Minibinder variants against steroid Delta-isomerase

A loop valine just ahead of an accessible strand marks the binding site on steroid Delta-isomerase from Actinomycetes, the target of this 89-residue minibinder. All structures here are computed models of the two proteins together, and all outcomes are predicted from them, not measured.

Target sequence: MPSRDEICAVVDSYVKLLGSHQIDELMELFHQGAVQHEPVGVRTNRGFDEIRAFFAESEDTPFTVSLLTPVTVVGKFAAMQMRVEREGLEDFASTDLFEFDDNCKILSITAVPDIKALIP

Starting binder: SEDDKKDYKLKVYVEKEKGGKIRKLLVLKKEITEKEAKAIQGPDLDDVYELALEVAELYKGGISSPDKVIIRILKIKEDKDEIVAEIER

Predicted starting complex, target first:
Amino acid sequence: MPSRDEICAVVDSYVKLLGSHQIDELMELFHQGAVQHEPVGVRTNRGFDEIRAFFAESEDTPFTVSLLTPVTVVGKFAAMQMRVEREGLEDFASTDLFEFDDNCKILSITAVPDIKALIP
Amino acid sequence: SEDDKKDYKLKVYVEKEKGGKIRKLLVLKKEITEKEAKAIQGPDLDDVYELALEVAELYKGGISSPDKVIIRILKIKEDKDEIVAEIER
């Protein structure tokens, strides 16, 4: 059972590695059979190959990422909202729900992005 | 129930010419039911098209005016998925 502190550290690492485009290190956070719903209801990526391909596709569009909320944790689940900034484009928010295994590897991510949430 | 079985895939692409080359970019990919597959070929088609444009804006370099949107429905098969419908907009 991962601790709250271990889970928060992985979520913070996820945000840092995503925003610095360190895909190899980012993939180390995932269980090999993880499922990524990004966005939820739109695109499902199953396992390392599909998740890595998703992250590789984003290398064509530079962005930075920062937390908008604290990380919340219950059991082996965490949630947070992040800001994604893209050069020459509107920022968007993404609310992400994480599920972890007993080794604190990501079993699933469910992302709810919204471009309109940050328009004043 | 048989109605909840996700035996189909939805794959949606946007195409955009850049530098004399046509880029074909995946924007939607999920398993769907037969009922959903039929609805996408009729009453839900416009909703899928609009969702694909929204995802392209979010994730594909802010593409706001793709040259083509390709909506492809596949039946999941043991060996190779079978394309059962393809709609271009």

That valine, target Val42, lies against binder Leu28, Leu51 and Val55. The binder's second strand pairs with the target backbone, while a binder loop carrying Leu58 and Tyr59 meets a largely hydrophobic patch. Each mutant is built on and compared with the baseline, the best design so far.

Val27→Trp alters a second-strand residue that only grazes target Val42. The variant is predicted to bind far less avidly than the baseline. No reliable complex emerges, perhaps because the bulky indole does not fit beside the paired strands.

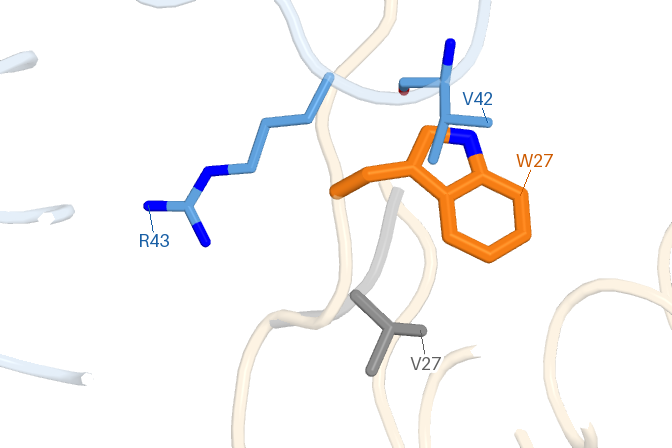
Val27→Trp overlaid on the baseline pose near target Val42 and Arg43, with the old side chain gray, the new one orange and target residues blue. Throughout, dashed lines are the polar contacts of just the one model drawn; a bond that most other predictions lack is treated as absent in the text.

Lys30→Ile/Glu31→Gln replaces a lysine that hydrogen-bonds to the backbone of target Gly41 and a glutamate salt-bridged to target Arg46. The prediction is a large loss for binding. The binder's placement becomes uncertain, plausibly because isoleucine lacks a side-chain donor and glutamine lacks the charge.

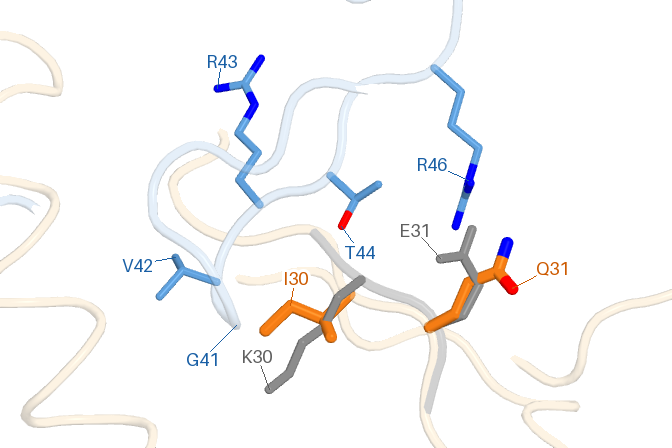
Lys30→Ile/Glu31→Gln overlaid on the baseline pose near target Gly41 and Arg46.

Glu31→Tyr/Val55→Tyr changes the partner of target Arg46 and a second-helix valine resting on target Val42. This binder is expected to stick less well than the baseline. Its pose is unresolved, and either lost charge pairing or crowding could be responsible.

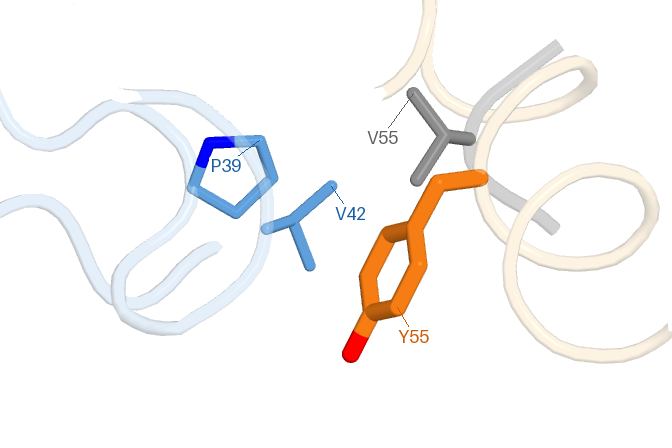
Val55→Tyr beside target Pro39 and Val42.

Leu28→Phe/Tyr59→Trp enlarges the leucine on target Val42 and the tyrosine that hydrogen-bonds to target Glu38 amid Pro39, Phe54 and Pro113. The complex is predicted to form far less readily. Modeling finds no dependable arrangement, and either ring may be too large.

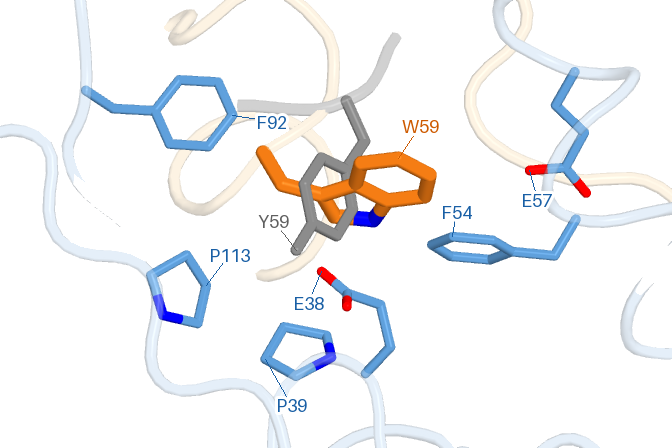
Tyr59→Trp among target Glu38, Pro39, Phe54 and Pro113.

Leu28→Phe/Lys30→Arg alters the strand residues touching target Val42 and Gly41. The variant is expected to bind much less avidly than the baseline. It has no well-defined pose. Phe28 is shared with the previous mutant, making it a suspect, although neither isolates it.

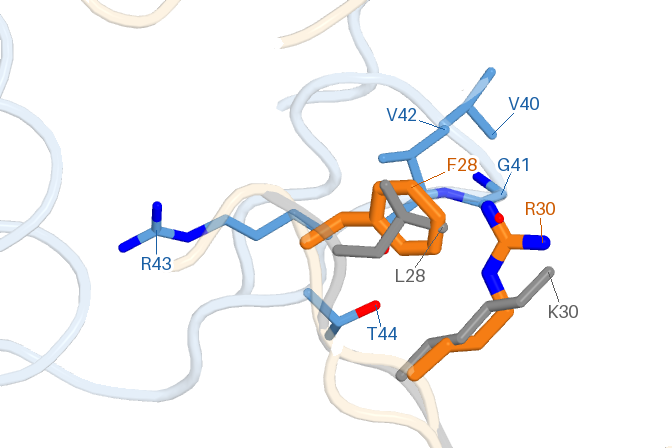
Leu28→Phe/Lys30→Arg overlaid on the baseline pose near target Gly41 and Val42.

Lys29→Asp reverses the charge of a residue that pairs with the backbone of target Val42 and Thr44, hydrogen-bonds to Asn45 and forms a salt bridge with Glu50. The computed result is a loss for binding. No clear pose remains, and repulsion from target Glu50 is a reasonable explanation.

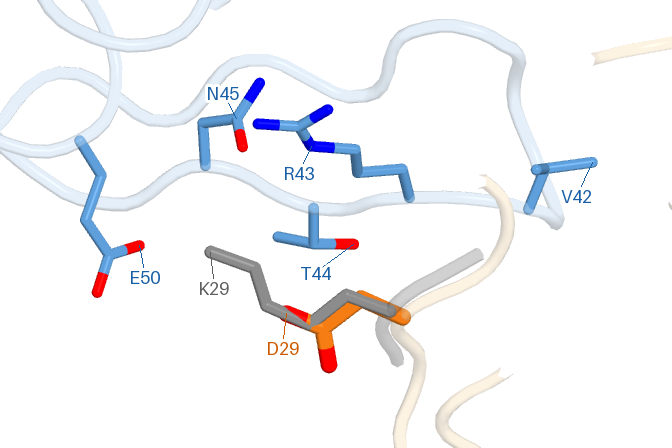
Lys29→Asp near target Thr44, Asn45 and Glu50.

Lys29→Asn puts a neutral amide in place of the same partner of target Asn45 and Glu50. This binder is predicted to stick less well than the baseline. Its placement is also uncertain, suggesting that short reach matters even without repulsion.

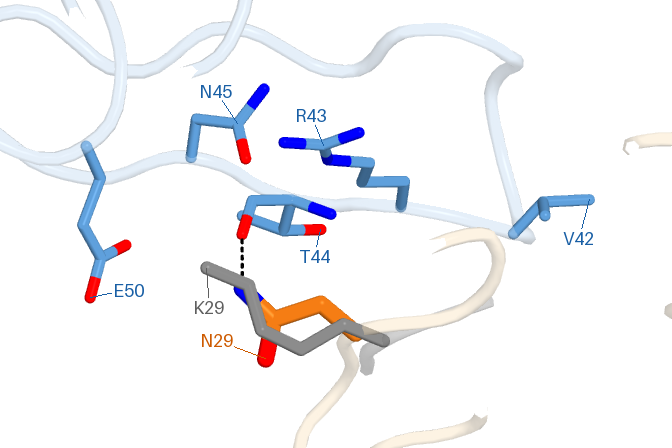
Lys29→Asn near target Thr44, Asn45 and Glu50.

Leu28→Ile moves the branch point of a side chain lying against target Val42. The complex is expected to form far more readily, and this mutant becomes the baseline. Ile28 keeps that contact, while binder Lys29 gains a hydrogen bond to the backbone of target Thr44 and is no longer close to positively charged target Arg43. Beta-branched residues favor strands, so isoleucine may steady the pairing.

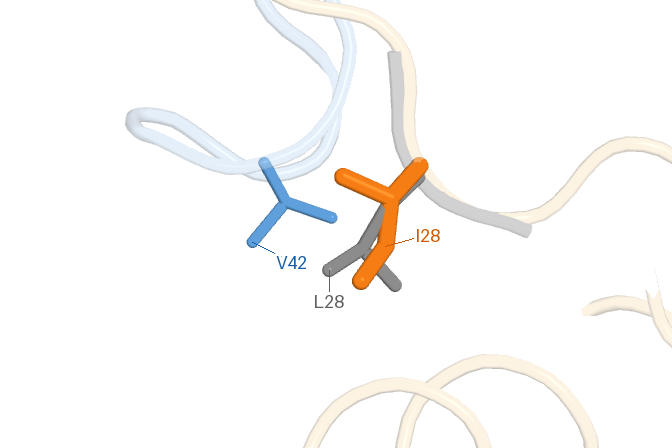
Leu28→Ile beside target Val42.

Lys29→Gln/Leu58→Trp changes the lysine bridged to target Glu50 and the loop leucine against target Phe92, Pro113 and Ile115. The prediction is a gain for binding, and both mutations carry forward. Gln29 keeps the backbone pairing and hydrogen-bonds to target Glu50, though it loses Asn45, and Trp58 retains the leucine's partners. Binder Tyr59 gains contacts with target Arg86 and Phe92, while binder Arg23 loses its salt bridge to target Asp60. Neither mutation can be credited alone.

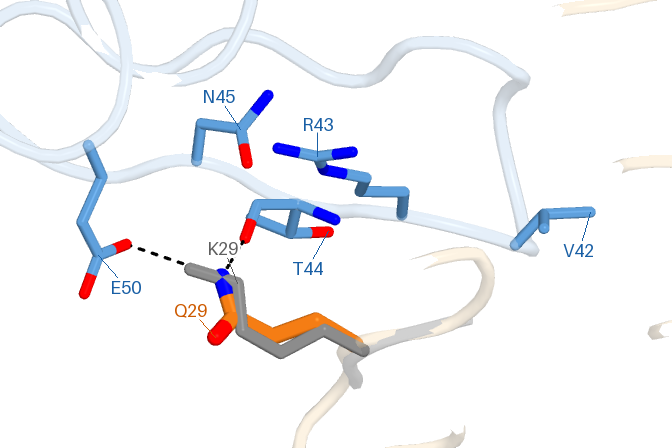
Lys29→Gln near target Thr44, Asn45 and Glu50.

Gln29→Asn shortens the amide that reaches target Glu50 by one methylene. The variant is predicted to bind far less avidly than the baseline. Asn29 preserves the backbone pairing and leans on target Arg43 but loses the Glu50 bond, again suggesting a need for length.

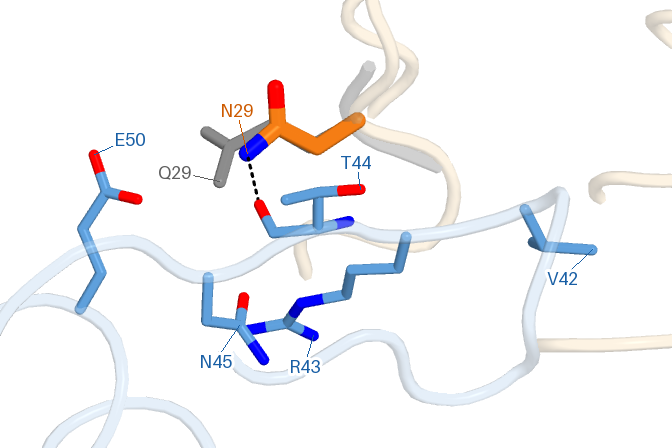
Gln29→Asn near target Arg43 and Glu50.

Lys30→Trp replaces the lysine bonded to the backbone of target Gly41. Modeling points to a large loss for binding. Yet Trp30 lies against target Gly41 and Val42 and hydrogen-bonds to both backbones, so the contacts do not explain the result.

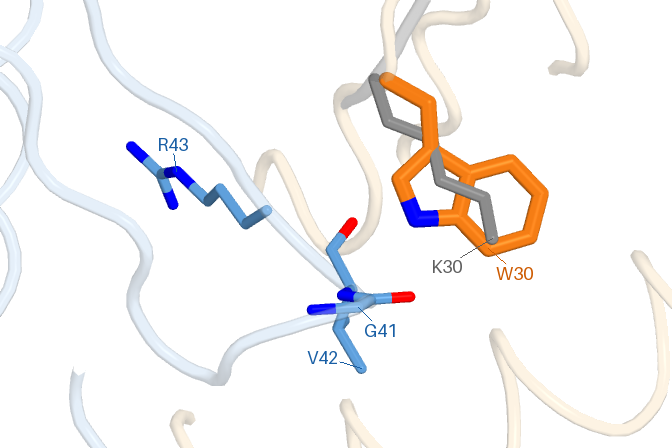
Lys30→Trp beside target Gly41 and Val42.

Leu25→Met/Ile28→Thr/Glu31→Asp alters residues touching target Glu57, Val42 and Arg46, respectively. This binder is expected to stick less well than the baseline. Met25 has no lasting contact, whereas Thr28 and Asp31 keep their partners. The lost packing, or a polar hydroxyl near the target valine, may be the cost.

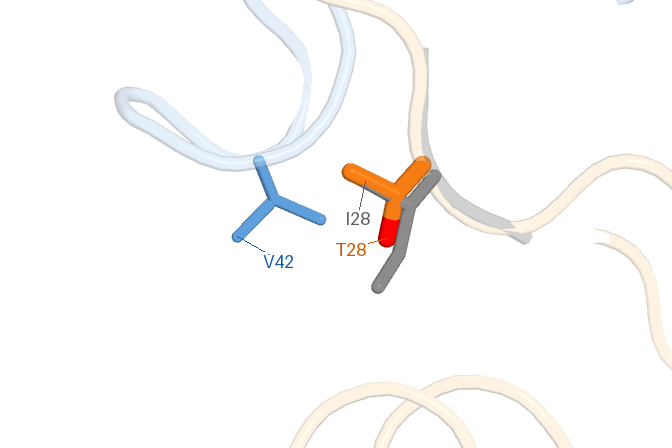
Ile28→Thr beside target Val42.

Gln29→Asn/Glu31→Pro/Lys60→Pro changes the partners of target Glu50 and Arg46, plus a loop lysine that touches target Phe54 and pairs with target Glu57. The complex is predicted to form much less readily. Asn29 misses Glu50, Pro31 has no steady partner, and Pro60 rests on target Ser58 and Phe63. Given its effect alone, Asn29 could account for the decline.

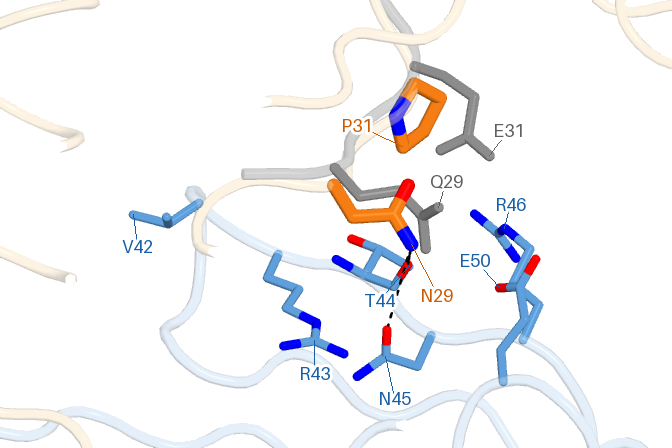
Gln29→Asn/Glu31→Pro near target Arg46 and Glu50.

Leu26→Pro/Lys30→Arg/Glu31→Met replaces a leucine that contacts target Arg43 through packing and a backbone hydrogen bond, along with the partners of target Gly41 and Arg46. The variant is expected to bind far less avidly than the baseline. No trustworthy pose results. Proline may disrupt the strand, and methionine cannot form a salt bridge.

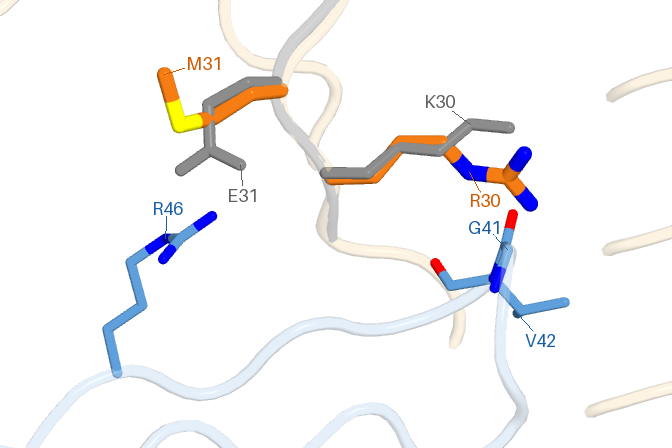
Lys30→Arg/Glu31→Met overlaid on the baseline pose near target Gly41, Val42 and Arg46.

Ile28→Trp/Leu51→Phe/Lys60→Glu enlarges two residues on target Val42 and reverses the charge facing target Glu57. The computed outcome is a large loss for binding. The binder cannot be placed reliably, possibly owing to crowding, repulsion or both.

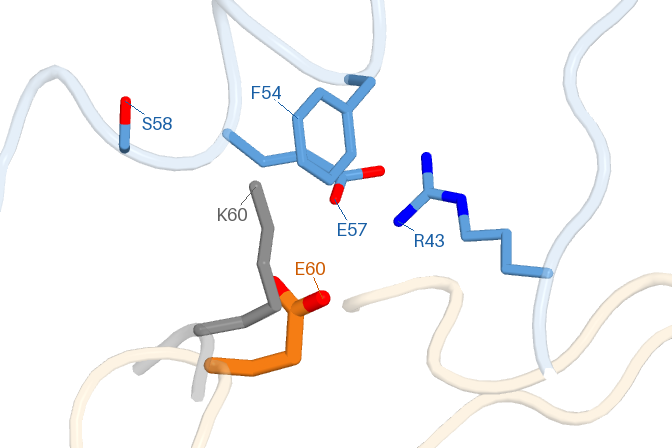
Lys60→Glu near target Arg43, Phe54 and Glu57.

Leu26→Gln/Lys30→Thr changes the residues contacting target Arg43 and Gly41. This binder is predicted to stick far less well than the baseline. Gln26 keeps its backbone bond but loses the packing on Arg43, Thr30 merely brushes target Val42 and Thr44, and binder Leu25 leaves target Glu57. These losses probably add up.

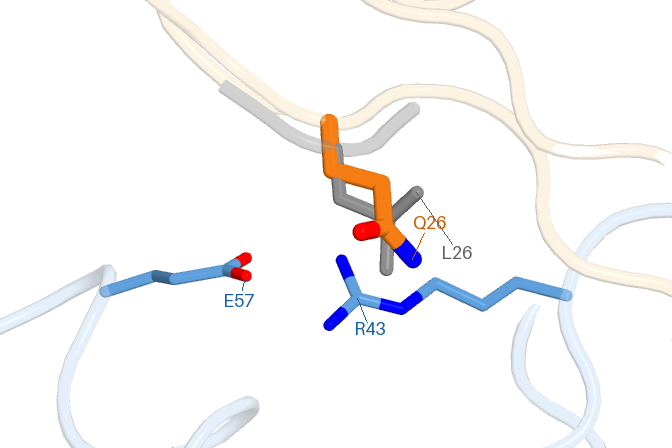
Leu26→Gln near target Arg43 and Glu57.

Glu31→Leu/Val55→Ala/Tyr59→Phe alters the partner of target Arg46, a valine now just skimming target Val42, and the tyrosine contacting target Pro39, Arg86, Phe92 and Pro113. The complex is expected to form far less readily. The binder shifts, with Leu31 against Arg46, Phe59 against target Phe54, and neither Ala55 nor Leu51 holding Val42. Losing the salt bridge and the cover over that valine may both contribute.

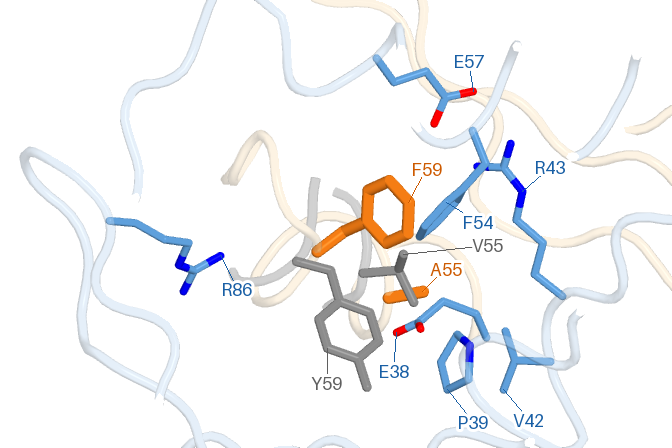
Val55→Ala/Tyr59→Phe near target Pro39, Val42 and Phe54.

Trp58→Leu/Tyr59→Phe/Lys60→Pro reworks the loop that covers target Pro39, Phe92, Pro113 and Ile115, and whose lysine pairs with target Glu57 close to target Arg43. The variant is predicted to bind more avidly than the baseline, and replaces it. Leu58 meets target Pro113, Asp114 and Ile115; Phe59 meets target Pro39, Arg43 and Phe54; and Pro60 meets target Phe63 and Phe92. Proline may stiffen the loop and relieve repulsion from Arg43, but the individual contributions are not separated.

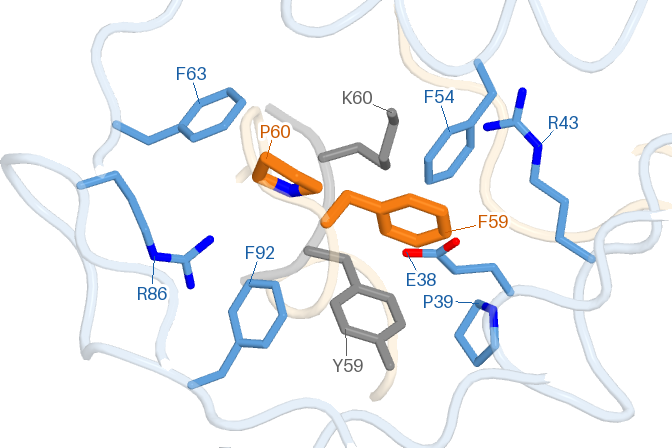
Tyr59→Phe/Lys60→Pro among target Pro39, Phe54, Phe63, Arg86 and Phe92.

The best design overall carries Leu28→Ile/Lys29→Gln/Tyr59→Phe/Lys60→Pro, with position 58 back at leucine. It has a confidently modeled interface and is predicted to bind far better than the start.

Final binder: SEDDKKDYKLKVYVEKEKGGKIRKLLVIQKEITEKEAKAIQGPDLDDVYELALEVAELFPGGISSPDKVIIRILKIKEDKDEIVAEIER

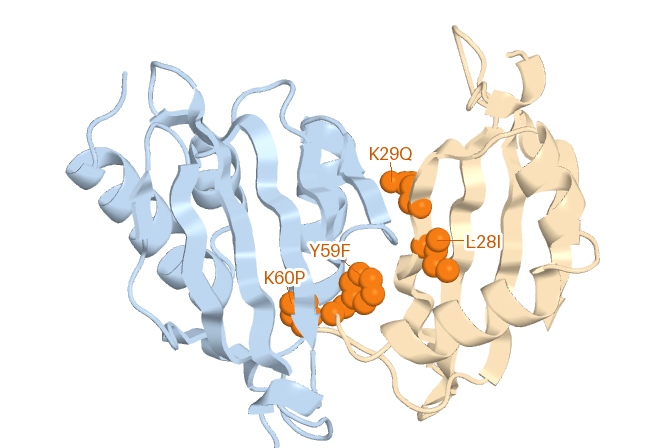
The final complex, with the target pale blue, the binder pale orange and side chains that differ from the start as orange spheres.

The predictions favor a binder strand paired with the backbone of target Val42 and Thr44. Binder position 28 suits a compact, beta-branched hydrophobic residue, isoleucine giving the only gain traced to a single mutation. Position 29 needs a polar side chain long enough to reach target Glu50, such as glutamine or lysine. Around them, the favored design keeps Leu25 on target Glu57, Leu26 on Arg43, Lys30 on Gly41, Glu31 on Arg46 and Val55 on Val42, although the support comes mostly from combined mutations.

The predictions also favor a hydrophobic binder loop at positions 58 to 60, best as leucine, phenylalanine and proline together, with backbone hydrogen bonds to target Arg86. They disfavor tryptophan at binder positions 27 and 30, and aspartate or asparagine at 29. Less directly, they argue against aromatic rings crowding target Val42, proline in the pairing strand, and removal of the negative charge at binder position 31.